Mutating a helical minibinder against an HPt domain

The surface covered by the binder was a mostly helical face of an HPt domain-containing protein from Hyphomonadaceae, with nonpolar side chains and glycines bordered by histidines and charged residues. The binder, 92 residues long, lay against it with its third and fourth helices.

Target sequence: MTETFALLDREHLKAMTGGDNDLAVEVIEIFRHQAEIWSRMLDPHAEASQWADAAHTLKGASLGIGAILLASKCEKAEKAGRSETPPSVTAAAVMISDIKDALGETLEEVAQVLYEFTSSPPRRAS

Starting binder sequence: DIIEIIEELIEIFADHEEFLEELEEIKEAIEEIFKNMSPSQLENMEDFFEMLRSLLEFIERVWRNNRRFDREAVRELLRQYRRLLRRILSRL

The predicted pose of the binder on its target:
């Protein structure tokens, strides 16, 4: 059973795209584009509302591709940034660092999936 | 709901033709998907719609609060979604 250990749920993408690798690549590229944008907005020195909004949006994108770990890190930051007493810059930096670490791992998995989809279509591999 | 959010954004961006065009086409594509896909197919796309909805909520929040955001980057994201949605429809 491969619940939340996978950084990218490939069965989820396959079901969503009907097994069309070109569509899956496009979903992945949208995720990467969003992650790049939101990552730049994940600045602990910015207002809490800004990085909380970025975390919220990255959470949604992460769930969209099945990146559960990344989504959980984003949710923690979003809740903290929306609280009545936003965290200190130091606490925000820790949470944002956790997001960026999980994002880096997720992007490595994403790069592997893109490589497989574009360089070696299935022949005998299953 | 995602259609309600899109309709709100269309009203907000009525004077911004670049965003409006993308939003209108995204709305039309989603409506066609809801109309033509089985409940099982829609369930498979639920998380994709969540991904798009989070972007739309971001746009609404930053606009309503007069916050700065990279409008060109966000518009390009919307264009990517429009293209993907149309490709999904063409395979139905």
């Amino acid at each position: 059973m491969t619940e939340t250990f996978a950084l990218l749920d490939r069965e989820h993408l396959k079901a969503m795209t009907g097994g069309d690798n070109d569509l899956a690549v496009e979903v992945i590229e949208i995720f990467r584009h969003q992650a790049e944008i939101w990552s730049r907005m994940l600045d602990p020195h910015a207002e809490a509302s800004q990085w909380a909004d970025a975390a919220h949006t990255l959470k949604g994108a992460s769930l969209g591709i099945g990146a559960i770990l990344l989504a959980s890190k984003c949710e923690k930051a979003e809740k903290a940034g929306r609280s009545e007493t936003p965290p200190s810059v130091t606490a925000a930096a820790v949470m944002i660092s956790d997001i960026k670490d999980a994002l880096g791992e997720t992007l490595e998995e994403v790069a592997q999936v893109l490589y497989e989809f574009t360089s070696s279509p299935p022949r005998r591999a299953s | 709901d995602i259609i309600e959010i899109i309709e709100e954004l269309i009203e907000i961006f009525a004077d911004h033709e670049e965003f409006l065009e993308e939003l209108e086409e995204i709305k039309e594509a989603i409506e066609e998907i809801f109309k033509n896909m089985s409940p099982s197919q829609l369930e498979n796309m639920e998380d994709f719609f969540e991904m798009l909805r989070s972007l739309l909520e971001f746009i609404e929040r930053v606009w309503r609060n007069n916050r700065r955001f990279d409008r060109e980057a966000v518009r390009e994201l919307l264009r990517q979604y429009r293209r993907l949605l149309r490709r999904i429809l063409s395979r139905l």

Every structure and outcome here reflects a prediction model's view of the interface, and none was measured in a laboratory. Each mutant was built from and compared with the reference, the best design up to that point. Mutations are always in the binder, and the residues they touch are the target's.

The first mutant combined Phe48Leu and Met51Val in helix 3. Phe48 had rested on the target's Met16, and Met51 on Ile30, Gly60, Ala61 and Gly64. Predicted binding showed a loss relative to the reference. Leu48 only grazed Met16, and Val51 kept just Ala61. Glycines leave room for a partner's side chain, and the smaller pair probably left this surface underfilled.

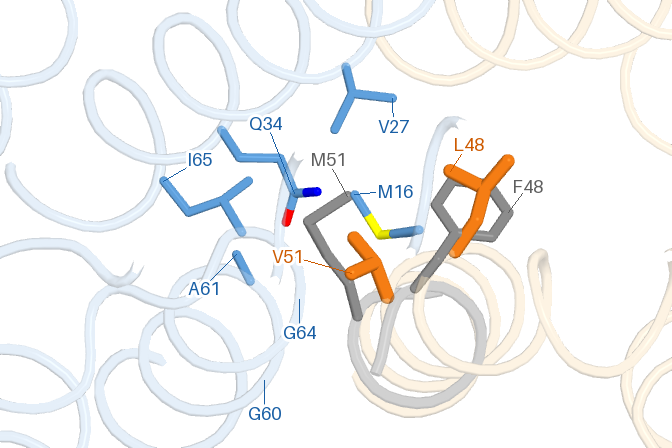
Phe48Leu and Met51Val near target Met16, Gly60, Ala61 and Gly64, with old side chains gray, new ones orange and target residues blue. Dashes in these pictures mark polar contacts in a single prediction; the text follows the consensus of the predictions, so the two can differ.

Next came Leu77Glu and Arg87Ile in helix 4. Leu77 had touched the target's His33, Gln34 and Ile37, while Arg87 lay against Leu23 and formed a salt bridge with Glu26. The pair hurt predicted binding. Glu77 lost Ile37, and Ile87 gave up the salt bridge and hardly reached Leu23. Either a charge in a partly nonpolar site or the missing ion pair could have been responsible.

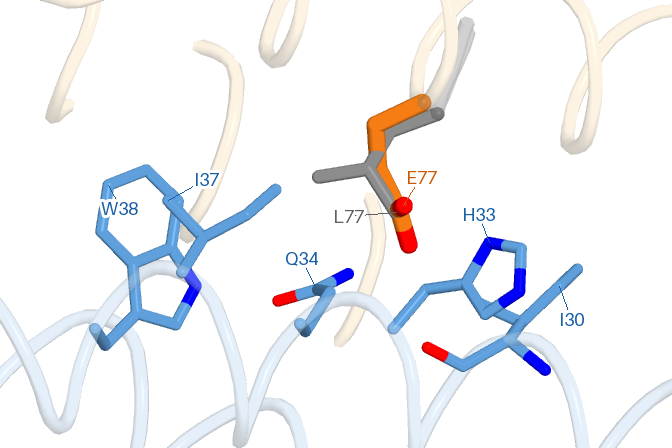
Leu77Glu beside target His33, Gln34 and Ile37.

Asp47Glu and Arg61Lys both preserved charge in helix 3. Asp47 had met the target's His12 and Gly64, and Arg61 had paired with Asp53 while sitting near the like-charged Arg82. With these mutations, the reference was outperformed in the prediction, and both were kept. Glu47 had the same neighbors, and Lys61 retained the salt bridge and nestled against Asp53, still near Arg82. Such similar contacts did not reveal which mutation helped.

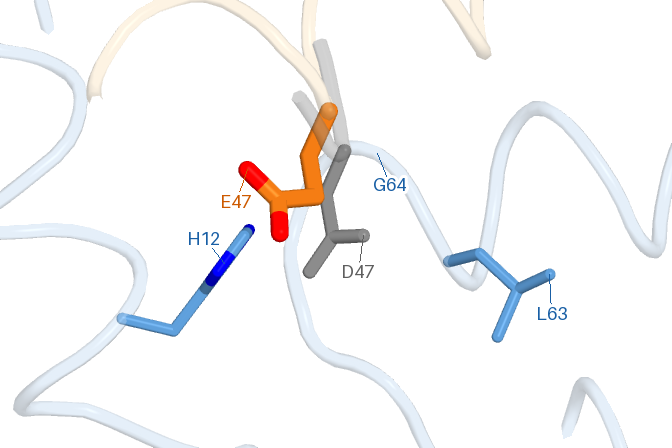
Asp47Glu beside target His12, Leu63 and Gly64.

Leu84Val and Arg91Met altered helix 4, where Leu84 had covered the target's Glu26, Val27 and Ile30, and Arg91 had a salt bridge to Asp20. Carrying both, the binder was impaired in predicted binding. Val84 lost Val27 and Met91 could not pair with Asp20. The binder's Ser54 also lost its hydrogen bond to the backbone of target Thr57, so the cost may have been spread over several sites.

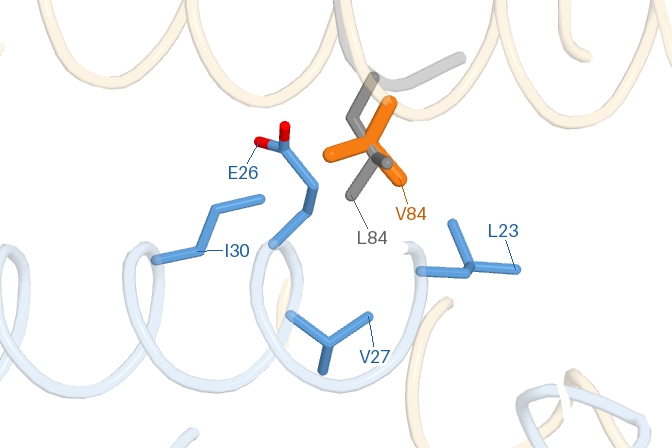
Leu84Val among target Leu23, Glu26, Val27 and Ile30.

Glu47Arg reversed the charge of the residue touching the target's His12 and Gly64. The computed result was a gain in binding, and Arg47 joined the reference. It stayed on His12 and exchanged Gly64 for Leu63. No salt bridge appeared, so the contacts gave no grounds for crediting the positive charge.

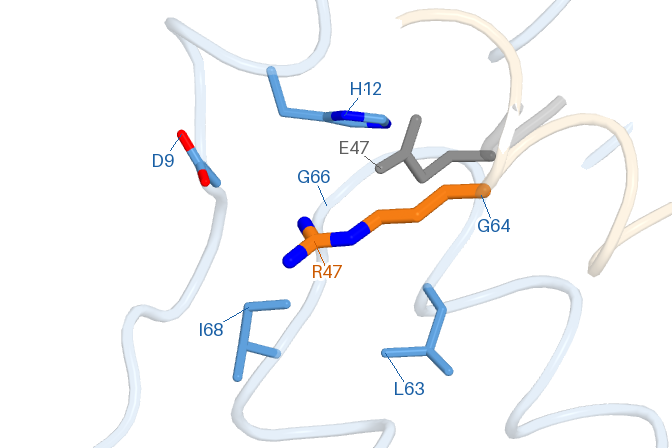
Glu47Arg near target His12, Leu63 and Gly64.

Leu55Phe in helix 3 came with Ala73Asp in helix 4. Leu55 had leaned on the target's Trp38, and Ala73 on Ile37. The pair helped predicted binding and was carried forward. Phe55 spanned Gln34 and Trp38, while Asp73 kept Ile37 and added a hydrogen bond to His33 and a salt bridge to Arg40. The binder's Phe69 also settled against Ile37 and Trp38. Fuller packing and new polar bonds were both plausible contributors.

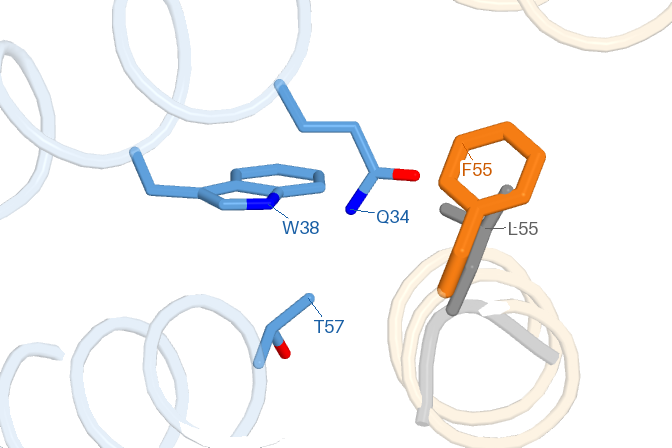
Leu55Phe beside target Gln34, Trp38 and Thr57.

Met45Ile, in helix 3, was then paired with Leu84Val. Met45 had only brushed the target's Met16, and Leu84 still covered Glu26, Val27 and Ile30. The mutant matched the reference in predicted binding and was not adopted. Ile45 made firmer contact with Met16, and Val84 added Leu23. The salt bridge to target Glu26 passed from the binder's Arg87 to Arg83, a rearrangement with no evident net benefit.

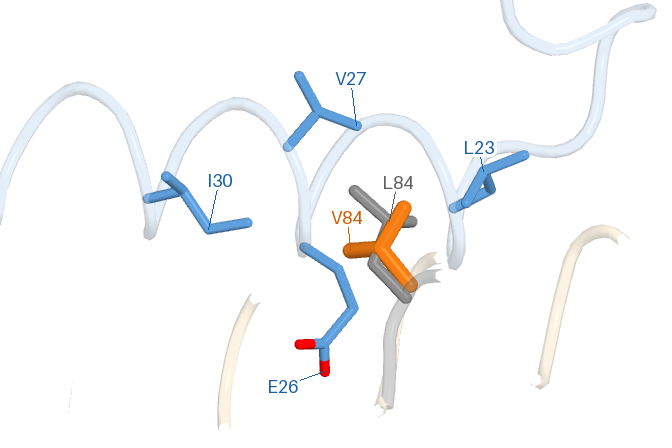
Leu84Val with target Leu23, Glu26, Val27 and Ile30.

Leu84Val appeared again with Phe58Met in helix 3. Leu84 had the same neighbors, and Phe58 had lain against the target's Trp38, Met41, Asp53 and Thr57. This binder was improved in predicted binding and became the reference. Met58 held those contacts and added Ala54, Val84 again reached Leu23, and the binder's Arg83 and Arg87 paired with target Glu26 and Asp20, respectively. Flexible methionine may have fitted better than a rigid ring, although it was never tested alone.

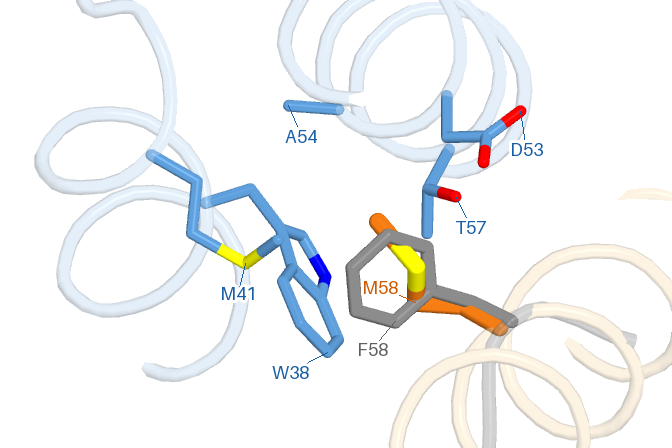
Phe58Met among target Trp38, Met41, Asp53, Ala54 and Thr57.

Phe55Val and Leu77Gln changed two residues around the target's Gln34; Phe55 had also touched Trp38, and Leu77 had also touched His33. The result was a large predicted loss of binding. Val55 no longer reached Trp38, Gln77 kept its neighbors and added Ile37, and the binder's Asp73 lost its hydrogen bond to His33. Uncovering the tryptophan and placing a polar amide nearby could both have been costly.

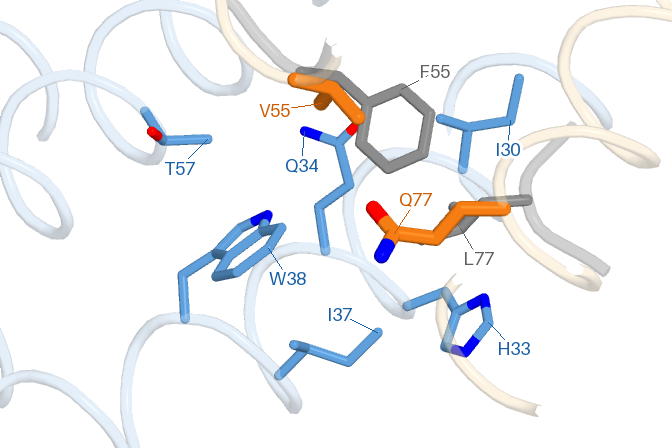
Phe55Val and Leu77Gln near target His33, Gln34, Ile37 and Trp38.

Arg91Met was then tried alone, replacing the residue that touched and paired with the target's Asp20. It left predicted binding about the same, and the reference stood. Met91 merely skimmed Thr17, Asp20 and Leu23. This edge salt bridge seemed dispensable here, perhaps because the binder's Arg87 now paired with Asp20 too.

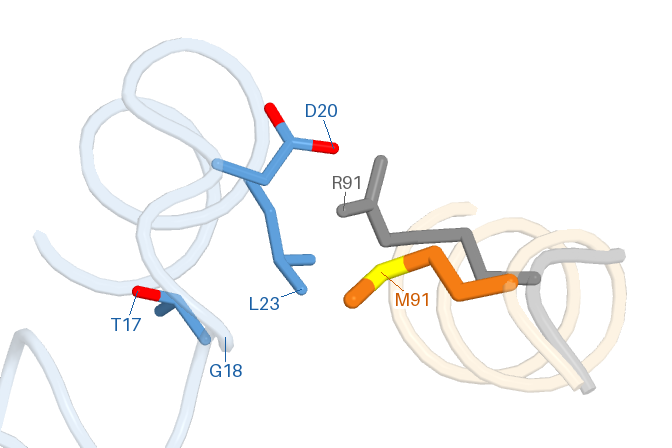
Arg91Met near target Thr17, Asp20 and Leu23.

Met45Trp and Phe48Met changed two residues resting on the target's Met16, with Phe48 also reaching Val27. The reference remained the better predicted binder. Trp45 extended to Leu23, but Met48 lost Val27. Added bulk at 45 apparently did not make up for removing the ring at 48, though the tryptophan could have carried its own cost.

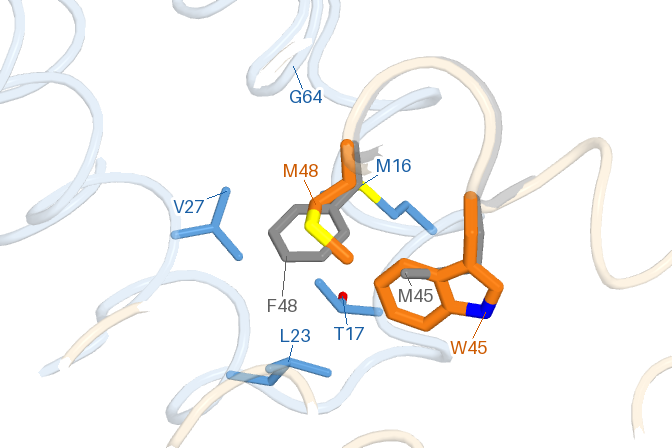
Met45Trp and Phe48Met near target Met16, Leu23 and Val27.

Glu21Arg, in helix 2, accompanied Tyr81Phe in helix 4. Glu21 had no lasting contact with the target, while Tyr81 touched Ile30 and hydrogen bonded to Gln34. The mutant was essentially unchanged in predicted binding and was set aside. Arg21 stayed off the interface, and Phe81 kept Ile30 without the hydrogen bond, suggesting that the hydroxyl contributed little.

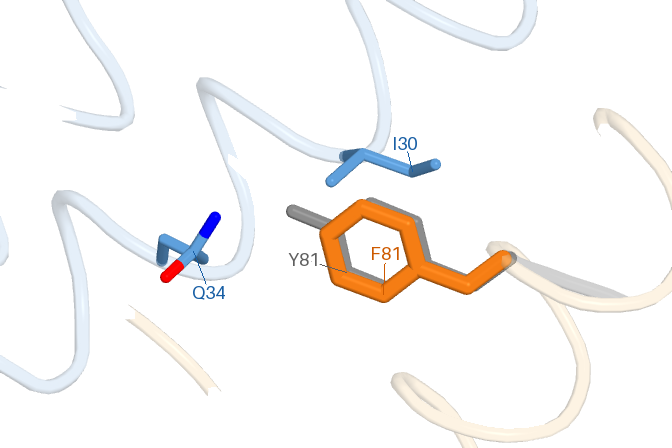
Tyr81Phe beside target Ile30 and Gln34.

Tyr81Val with Arg91Met replaced the residue engaging the target's Ile30 and Gln34 and the one paired with Asp20. Predicted binding fell below that of the reference. Val81 scarcely reached Ile30, Met91 lay against Asp20 and Leu23, and the binder's Met51 lost target Phe31 and Gly64. Since Arg91Met alone had been neutral on this reference, losing the ring at 81 was the likely cause.

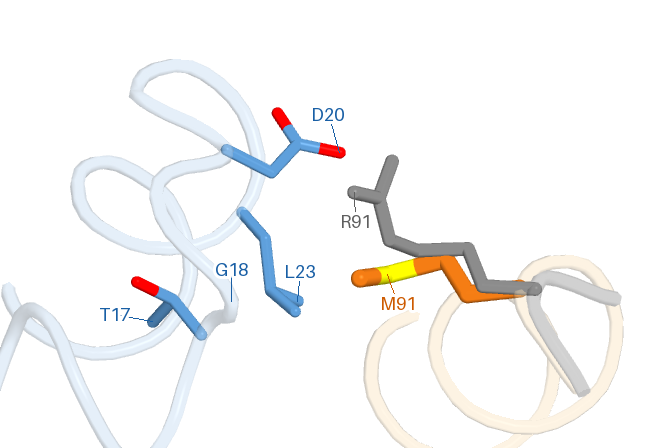
Arg91Met with target Thr17, Gly18, Asp20 and Leu23.

Arg47Glu restored glutamate at the position touching the target's His12 and Leu63. It made no clear difference to predicted binding, so Arg47 stayed. Glu47 reached both residues, and the binder's Asp73 regained a salt bridge to target Arg40. Arginine's earlier advantage may therefore have depended on the rest of the binder.

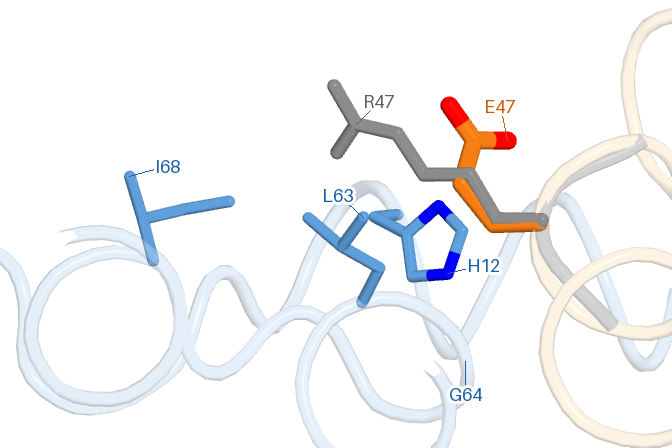
Arg47Glu beside target His12 and Leu63.

Arg47Glu was next combined with Val62Leu in helix 3. Arg47 had met the target's His12 and Leu63, and Val62 had only just reached Met41. The reference was matched in predicted binding and retained. Glu47 preserved its contacts and Leu62 touched Trp38, which may already have been adequately covered by the binder's Phe55 and Met58.

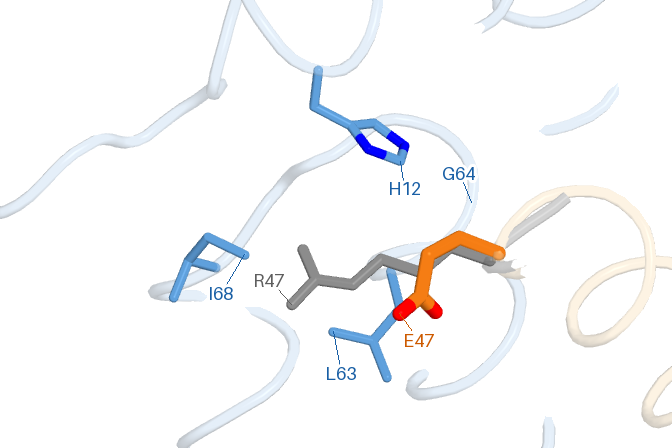
Arg47Glu near target His12, Leu63 and Gly64.

Another mutant joined Arg47Glu, at the target's His12 and Leu63, to Lys35Arg in helix 2, where Lys35 made no persistent contact. Its predicted binding was comparable, and it was not kept. Glu47 again held both neighbors and Arg35 stayed clear of the target, consistent with a mild substitution outside the interface.

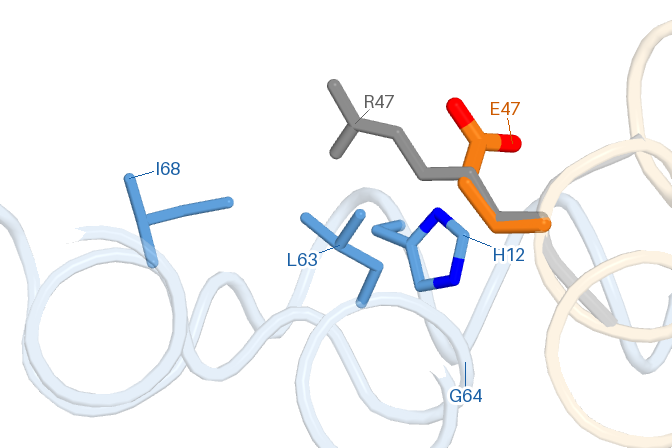
Arg47Glu with target His12, Leu63 and Ile68.

Ile88Met changed a helix 4 residue lying on the target's Leu23. Predicted binding was at parity with the reference, which stayed in place. Met88 also lay on Leu23, although the binder's Met45 lost target Met16. Either nonpolar shape seemed adequate here.

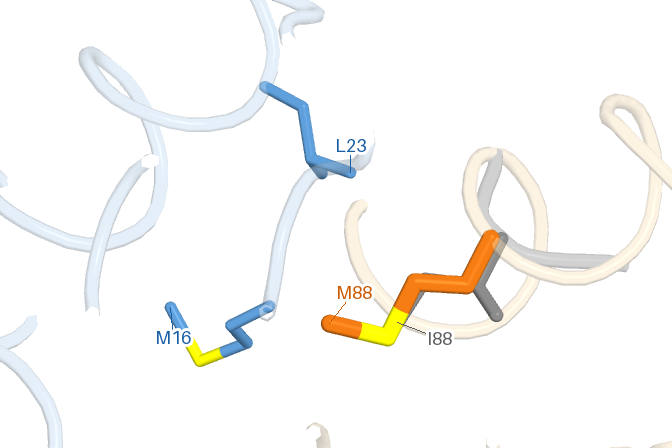
Ile88Met near target Met16 and Leu23.

Arg47Gln was tested with Met51Tyr. Arg47 had touched the target's His12 and Leu63, and Met51 had stretched across Val27, Ile30, Phe31, Gly60, Ala61 and Gly64. The pair greatly hurt predicted binding. Gln47 kept only His12, while Tyr51 lost Val27 and hydrogen bonded to the backbone of Phe31. Because position 47 had tolerated opposite charges, the stiff, polar-tipped tyrosine in a nonpolar pocket was the likelier culprit, though it was not isolated.

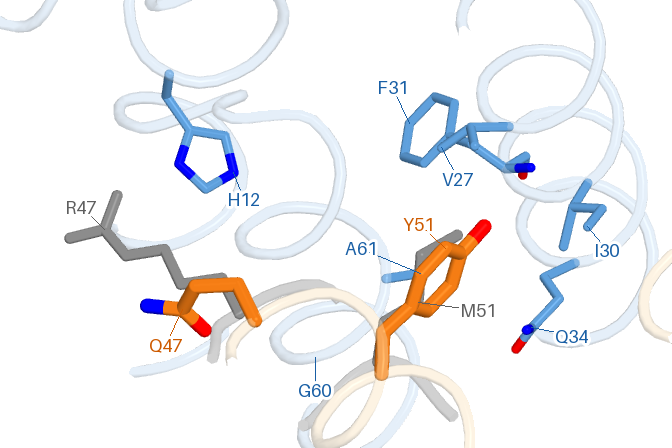
Arg47Gln and Met51Tyr near target His12, Val27, Ile30, Phe31 and Gly60.

Gln80Met replaced a helix 4 residue that touched the target's Ile30 and hydrogen bonded to His33. The mutant roughly equaled the reference in predicted binding and was not adopted. Met80 lay against Glu29 and Ile30, so extra packing may have offset the lost hydrogen bond.

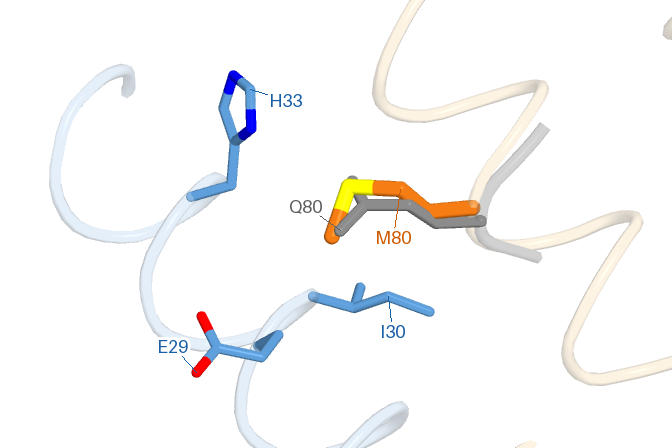
Gln80Met beside target Glu29, Ile30 and His33.

The best design overall was thus the reference established by Phe58Met and Leu84Val, which also carried Asp47Arg, Leu55Phe, Arg61Lys and Ala73Asp. It was predicted to bind far better than the starting design, and its interface was modelled with confidence.

Final binder sequence: DIIEIIEELIEIFADHEEFLEELEEIKEAIEEIFKNMSPSQLENMERFFEMLRSFLEMIEKVWRNNRRFDREDVRELLRQYRRVLRRILSRL

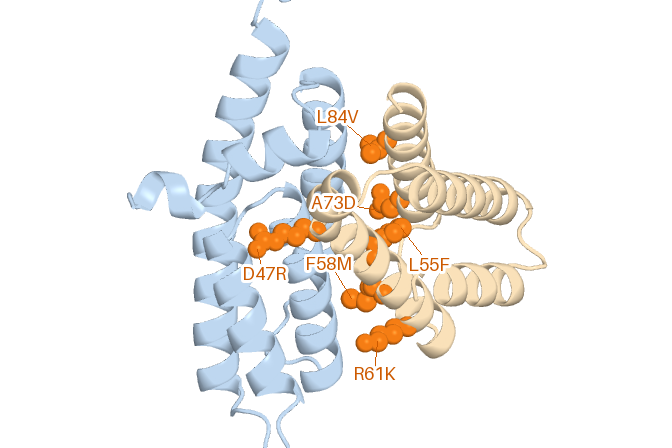
The final complex, with the target pale blue, the binder pale orange and side chains that differ from the start as orange spheres.

Taken together, the predictions favored a well-filled nonpolar center. On helix 3, that meant phenylalanine at 48 against the target's Met16 and Val27, flexible methionine at 51 between Ile30 and the Gly60 to Gly64 stretch, phenylalanine at 55 against Trp38, and methionine at 58 beside Trp38 and Met41. On helix 4, they favored leucine at 77 by the target's His33 and Gln34, an aromatic ring at 81 on Ile30, and nonpolar residues at 84 and 88 near Leu23. Much of this evidence came from paired mutations, so individual preferences remained inferences.

Around the rim, the favored design placed Lys61 by the target's Asp53, Asp73 by His33, and arginines toward Asp20, Asp22 and Glu26, while positions 47, 80 and 91 accepted quite different side chains. The changes to avoid, judging by the mutants with weaker predicted binding, were smaller side chains at 48, 51, 55 or 81, tyrosine at 51, a polar residue at 77, and possibly the loss of arginine at 87.